# Shaping a nanobody to a FimD/PapC C-terminal domain

The surface this nanobody covers is made mostly of β-strands, edged by loops, and mixes exposed aromatic and aliphatic side chains with a few charges. It belongs to a FimD/PapC C-terminal domain-containing protein from Morganellaceae. All structures and changes in binding described here come from computation, not measurement.

Target sequence: MLKGEKAFAIIRLADNSYPPFGSIISNAKGRELGIISDDGFAWLTGINPNEEIRVSWGAEQQCVAKLPNKIEPSNKILLLCEK

Starting nanobody: QVQLVETGGGLVQAGGSLRLSCAASGNIFGFHLMGWFRQAPGKQRELVAAIKLDGTIKYADSVKGRFTISRDNTKGSVYLQMNSLKPEDTAVYYCAALEFYSPLNPSIYWGRGTQVTVSS

Folding the sequences together gives this model.
Amino acid sequence: MLKGEKAFAIIRLADNSYPPFGSIISNAKGRELGIISDDGFAWLTGINPNEEIRVSWGAEQQCVAKLPNKIEPSNKILLLCEK
Amino acid sequence: QVQLVETGGGLVQAGGSLRLSCAASGNIFGFHLMGWFRQAPGKQRELVAAIKLDGTIKYADSVKGRFTISRDNTKGSVYLQMNSLKPEDTAVYYCAALEFYSPLNPSIYWGRGTQVTVSS
């Protein structure tokens, strides 16, 4: 049985831009959850409600977002990712 | 089932070069995105370089000018030429590929990694 849930997400930065393609998404324990494709779009796996995620494309090029308290896989989750 | 296999890792002195290769099983061509990621002991996995099917490339700032990513869409392969290696480049390097036919069946594939060790 796979731990965690799955969902599509659209990840935006504070200025309404998005992380570049190839950015890696991980949890606080370092487990990879997904990779950013075009337009901030990502398929996330192994996620949990209210969990903090980190999106990174370099050492000083990171941001953090919080997953919602309810994960609904039928709709894309919009996540504000803050530096 | 897609399997990614990395080759080309090893021990090299600082200033040296290595070329990593990643081959996909089953001759799957046209991955939307392929890339190289690395993980040093006690650190999180980080982007090194990514390349889209159309040839658009993203490098991490720490490797720009030293590393070159390329892909061969006829072989479903991706390569990483690593020049001017530094001890801080020491890590396990992982190949990844993304296949987004539709939102209904996205896939992310990871290789098992190849060790790169740069001695001072």

Residues are numbered sequentially along each chain, not by an antibody scheme. At the start, the binder's CDR2 gathers around target F21, its framework lies over target G22, I24 and I35, and its CDR3 reaches target F8 and W43. Each design is compared with its parent, the best design up to that point.

## Design 1: position 98

For binding to the target, L to V at position 98 in CDR3 is predicted to be highly detrimental. The original leucine rests against target I35. Valine is shorter and might lose that contact, but the variant yields no reliable model of the complex, so the cause is uncertain. The parent is kept.

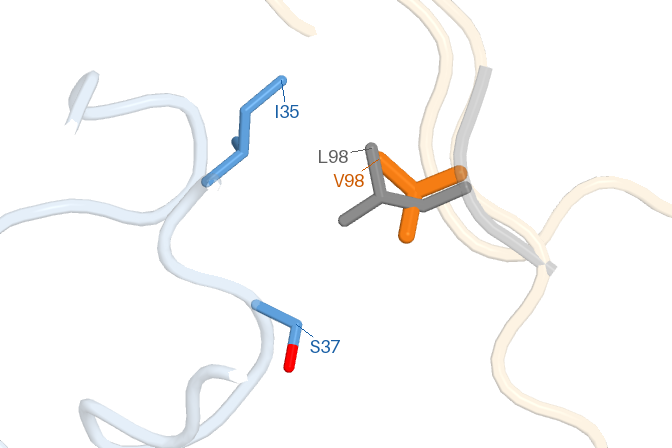
L to V at position 98 near target I35 and S37, with the old side chain in gray, the new one in orange and target residues in blue. Dashes in these pictures mark polar contacts in a single prediction; the text goes by what most predictions agree on, which may be fewer bonds.

## Design 2: position 58

With K to N at position 58 in CDR2, predicted engagement of the target intensifies. Lysine lies against target P20 and F21. Asparagine gives up P20, stays against F21 and adds a hydrogen bond to the F21 backbone. Its short amide probably suits this loop because it supplies a polar partner at close range. This design becomes the parent.

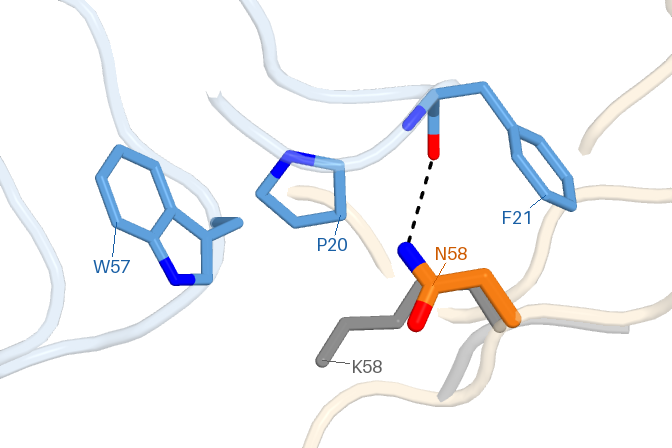
K to N at position 58, with target P20, F21 and W57.

## Design 3: positions 103, 105 and 106

Swapped into the parent's CDR3, P to E at position 103, N to D at position 105 and P to A at position 106 together boost predicted binding.

Where proline only grazes target F8, binder E103 forms a salt bridge with target K76. Binder A106 loses the proline's contact with F8 but keeps target W43 and gains a backbone hydrogen bond to it, plausibly because alanine has the backbone NH that proline lacks. Binder D105 brushes F8, where asparagine had no steady partner, and binder F100 now packs there. The gain cannot be assigned to one substitution, and all three are carried forward.

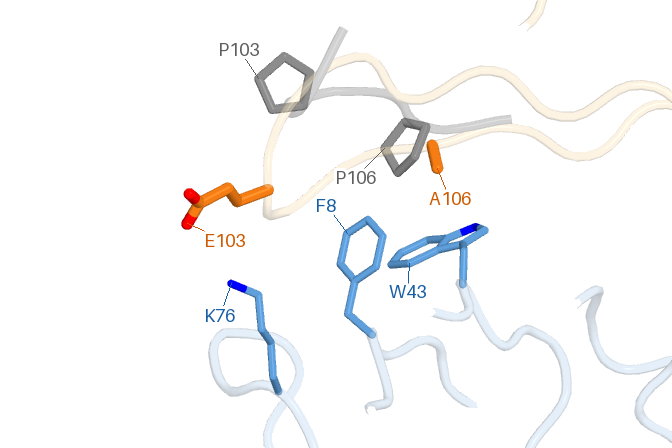
P to A at position 106 and P to E at position 103, with target F8, W43 and K76.

## Design 4: positions 33, 98, 103 and 108

The combined effect of L to Y at position 33, L to I at position 98, E to I at position 103 and I to F at position 108 is to reduce predicted binding sharply. In the parent, these residues respectively contact target F21, skim I35 and S37, pair with K76 and rest on G34. Two new aromatic rings may crowd the interface, but no dependable pose emerges to test that idea. The parent stands.

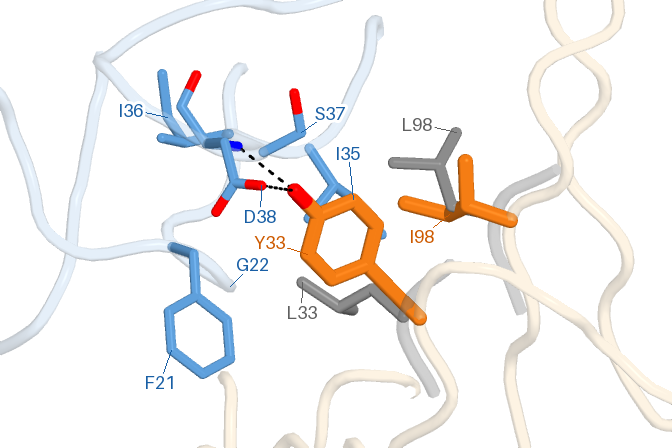
L to Y at position 33 and L to I at position 98, with target F21, G22 and I35 to D38.

## Design 5: position 104

With L to N at position 104 in CDR3, interaction with the target is expected to be essentially unaffected. Leucine packs against target S74, whereas asparagine makes only glancing contact with F8, W43, P73 and S74. The leucine's packing therefore seems to contribute little here. The parent is retained.

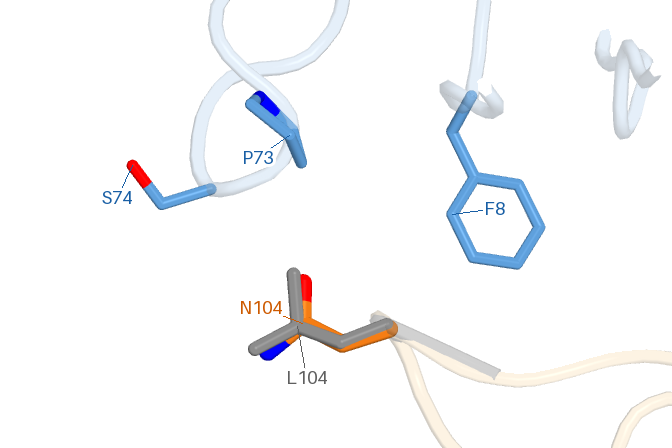
L to N at position 104, with target F8, P73 and S74.

## Design 6: position 108

For predicted binding, I to L at position 108 in CDR3 is neutral. Isoleucine sits on target G34, and leucine reaches both G34 and I35. The two isomers appear to cover this patch about equally well, despite the added contact. The substitution is not adopted.

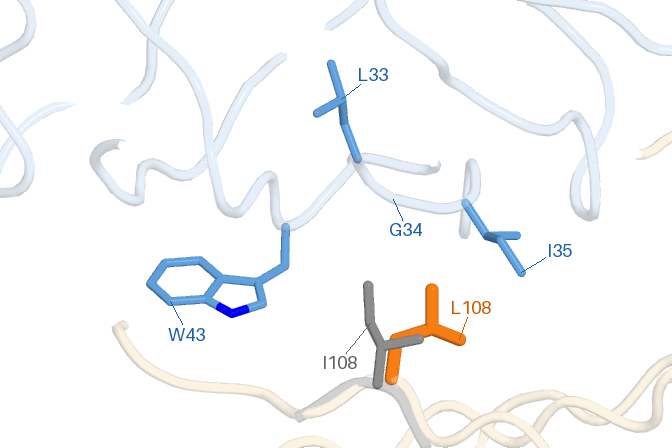
I to L at position 108, with target L33, G34, I35 and W43.

## Design 7: position 98

When L to V at position 98 is made in the current parent, predicted engagement persists almost unchanged. Leucine now only skims target I35 and S37, and valine packs against I35. The same substitution was very costly in design 1, so its effect apparently depends on the surrounding sequence, although the contacts do not show how. Leucine stays.

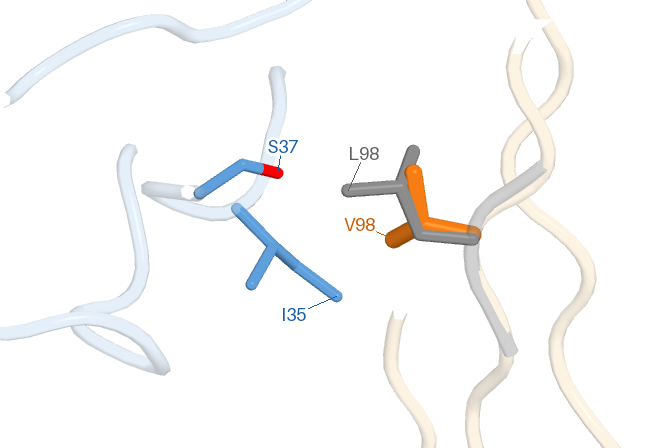
L to V at position 98, with target I35 and S37.

## Design 8: positions 56, 99, 100 and 108

Introduced together, T to K at position 56, E to L at position 99, F to V at position 100 and I to L at position 108 boost modelled binding.

In CDR2, K56 lies against target F21 as threonine did. In CDR3, neither residue at position 99 has a steady partner. The smaller V100 trades target F8 and S37 for W43, and L108 again adds I35 to G34.

Neighbouring contacts also rearrange. Binder L33 gains target I35, L98 gains W43, and the backbone hydrogen bond to W43 passes from binder A106 to E103. Binder W110 loses I35. Closer nonpolar packing around W43 may explain the gain, though only L108 has been tested alone, and it was neutral. All four substitutions enter the new parent.

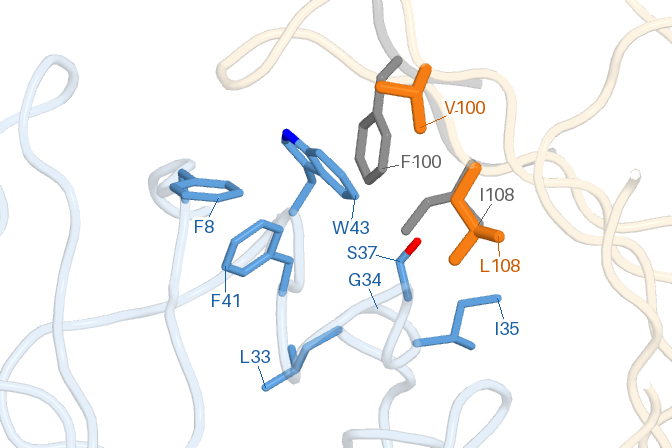
I to L at position 108 and F to V at position 100, with target residues including F8, G34, I35, S37 and W43.

## Design 9: positions 58, 100, 104 and 108

Taken together, N to I at position 58, V to I at position 100, L to F at position 104 and L to F at position 108 greatly reduce predicted binding. Isoleucine cannot make the side-chain hydrogen bond from binder N58 to target F21. The other substitutions enlarge residues already resting on target W43, F8 and the G34–I35 patch. Either change in chemistry could matter, but the model finds no trustworthy arrangement of the complex. The parent is kept.

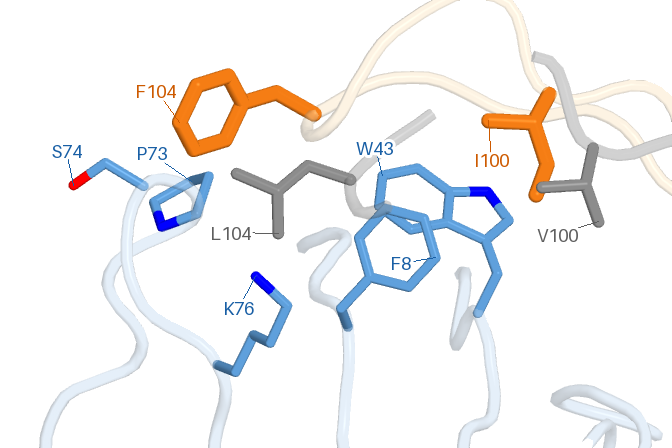
L to F at position 104 and V to I at position 100, with target F8, W43, P73, S74 and K76.

## Design 10: positions 58, 104 and 106

With N to W at position 58, L to P at position 104 and A to T at position 106, interaction with the target is predicted to be strongly disfavoured.

Tryptophan spreads over target P20, F21 and W57 but forfeits the hydrogen bond to F21. Binder P104 leaves target F8 for W43, packing and making a backbone hydrogen bond there, while T106 keeps the alanine's W43 contact. The whole binder shifts. Its F37 loses target G22 and I35, its Q44 moves from G30 to A59 and Q62, and its L47 gains a backbone hydrogen bond with W57. The new contacts apparently fail to compensate for those lost, and the parent remains.

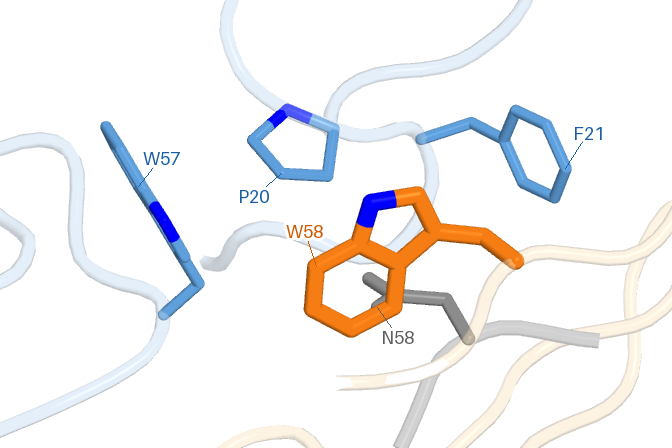
N to W at position 58, with target P20, F21 and W57.

## Design 11: positions 29, 58, 103 and 106

For binding, the combination of F to Y at position 29, N to R at position 58, E to P at position 103 and A to S at position 106 is computed to be severely detrimental.

Position 29 in CDR1 has no lasting target contact either way. Arginine lies along target P20 and F21 without the asparagine's hydrogen bond. Proline only brushes target F8, losing both the K76 salt bridge and the W43 hydrogen bond, although S106 exchanges packing on W43 for a backbone bond to it. Binder L33, L47 and L98 also lose target I35, W57 and W43, respectively, suggesting widespread loosening. None of these substitutions is kept.

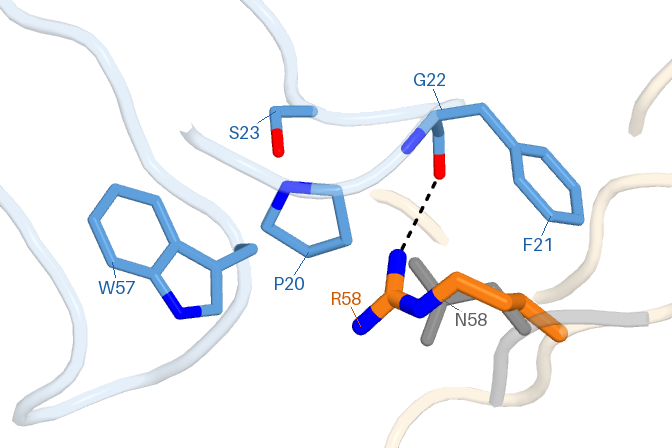
N to R at position 58, with target P20 to S23 and W57.

## Design 12: positions 33, 58, 102 and 103

Placed in the parent, L to I at position 33, N to R at position 58, S to T at position 102 and E to P at position 103 impair predicted binding.

Binder I33 in CDR1 adds target S37 to F21 and I35, and T102 grazes W43 as serine did. Arginine again lacks the F21 hydrogen bond. Proline keeps a backbone bond to W43 but loses F8 and K76, and the framework loses contacts with target G22 and W57. The substitutions shared with design 11 are plausible causes, but neither is isolated. The parent stands.

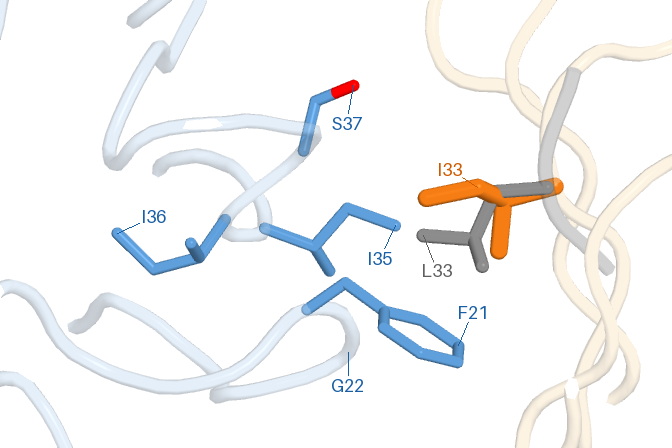
L to I at position 33, with target F21, G22, I35, I36 and S37.

## Design 13: position 98

In the model, L to I at position 98 leaves binding much as it was. Isoleucine keeps the leucine's contact with target W43 and adds I35. Binder W110 also gains I35, while binder L33 loses it. Nonpolar coverage seems simply to be redistributed, and the parent is retained.

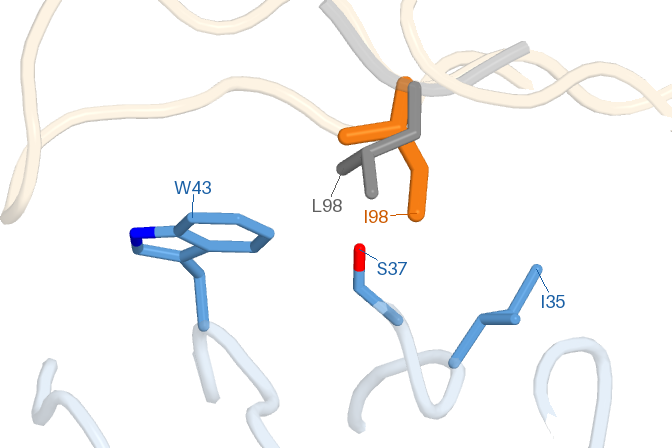
L to I at position 98, with target I35, S37 and W43.

## Design 14: position 58

With N to Y at position 58, interaction with the target is expected to be disfavoured. Tyrosine covers target P20, F21 and W57, but the hydrogen bond to the F21 backbone disappears, and binder Q44 loses target G30. As a single substitution, this suggests that a compact hydrogen-bonding group is worth more here than broader packing, consistent with the lysine, isoleucine, tryptophan and arginine variants. Asparagine stays.

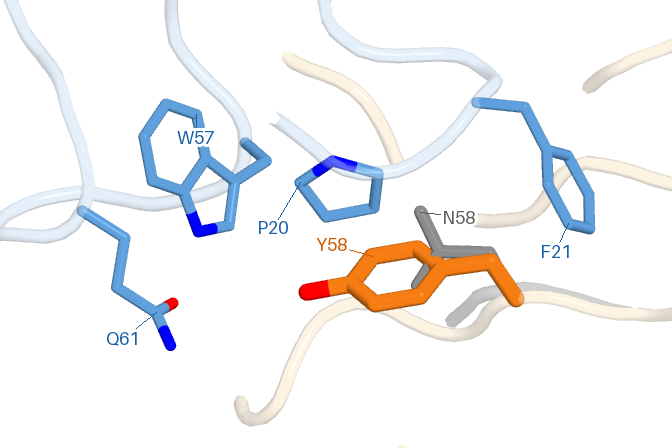
N to Y at position 58, with target P20, F21, W57 and Q61.

## Design 15: position 103

For binding, E to I at position 103 is predicted to be neutral. Isoleucine loses target K76 and the salt bridge, yet preserves packing on F8 and the backbone hydrogen bond to W43. The charge thus appears dispensable in this parent. What glutamate and isoleucine share, and both proline variants lack, is firm contact with F8. The parent is unchanged.

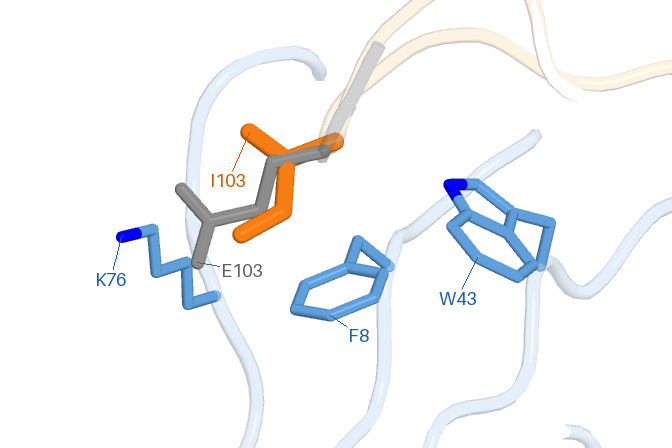
E to I at position 103, with target F8, W43 and K76.

## Design 16: positions 98, 104, 105 and 106

With L to V at position 98, L to H at position 104, D to Q at position 105 and A to Y at position 106, predicted engagement wanes.

Binder H104 adds target K76 to F8, Y106 adds F8 to W43, and Q105 grazes F8 instead of W43. However, binder L98's contact with W43 vanishes with valine, V100 loses W43 too, and E103 loses its hydrogen bond there. Target I35 passes from binder L33 to W110. The larger tyrosine may push the loop away from W43, though the four effects cannot be separated. The parent is kept.

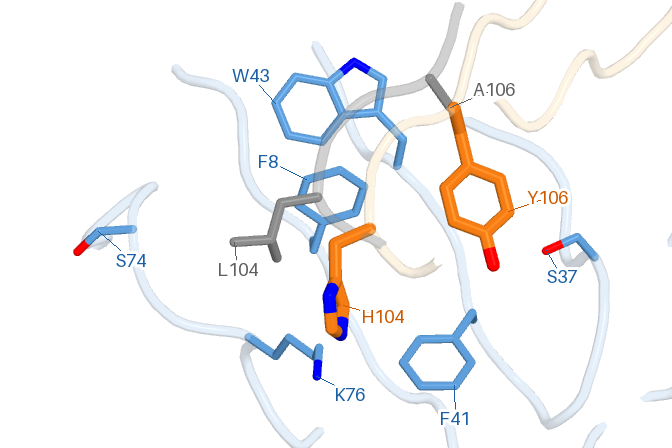
L to H at position 104 and A to Y at position 106, with target residues including F8, W43, S74 and K76.

## Design 17: position 102

Swapped into the parent, S to T at position 102 in CDR3 does not appreciably alter predicted binding. Both residues only brush target W43, so the added methyl group probably has little to gain or disturb. Serine is retained.

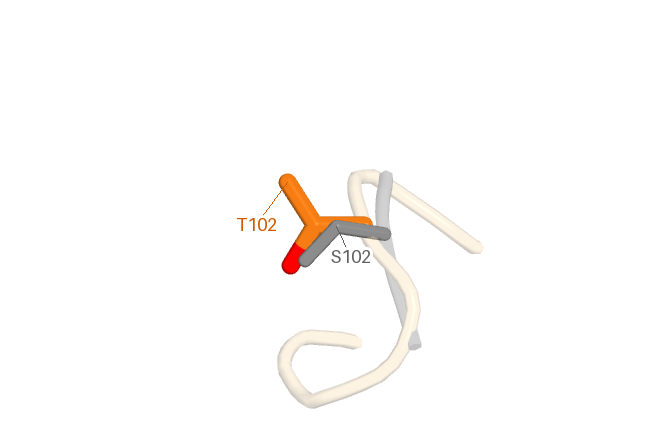
S to T at position 102, with no target residue close enough to be drawn.

## What this target wants from a binder

The best design overall is design 8, which includes the substitutions of designs 2 and 3. It has a confidently modelled interface and is predicted to bind far better than the starting nanobody.

Final sequence: QVQLVETGGGLVQAGGSLRLSCAASGNIFGFHLMGWFRQAPGKQRELVAAIKLDGKINYADSVKGRFTISRDNTKGSVYLQMNSLKPEDTAVYYCAALLVYSELDASLYWGRGTQVTVSS

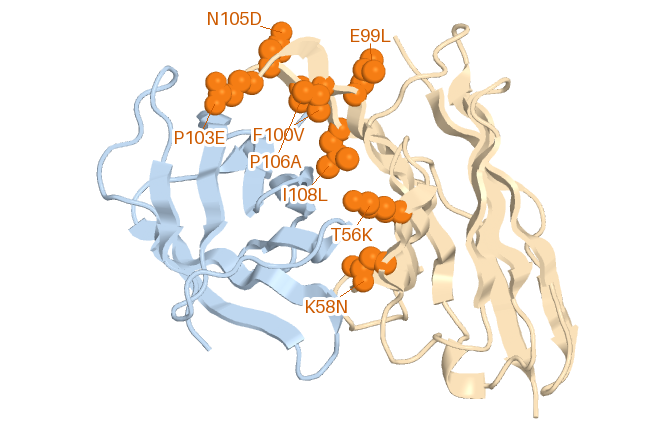
The final complex, with the target in pale blue, the binder in pale orange and side chains that differ from the start as orange spheres.

Around target F21, the predictions favour a compact, hydrogen-bonding asparagine at binder position 58, with L33, A50, K52 and K56 providing packing. In the framework, binder F37, L47 and W110 supply nonpolar cover for target G22, I24, I35 and W57. Binder R45 and K52 form salt bridges with target E32 and D38, and binder D61 hydrogen-bonds to target Q61. These framework and charged contacts were never tested by substitution.

In CDR3, the predictions favour modest nonpolar side chains against target W43: leucine or isoleucine at position 98, valine at 100 and alanine at 106. Either leucine or isoleucine at 108 suits target G34 and I35. Position 103 accepts glutamate or isoleucine, both packing on target F8 and bonding to W43 through the backbone. Positions 102 and 104 tolerate the single changes tried.

The clearest thing to avoid is a large side chain at position 58 that sacrifices the hydrogen bond. Proline at 103 and new aromatic rings at 33, 104, 106 or 108 also accompany weaker predicted binding, although only in combination with other substitutions.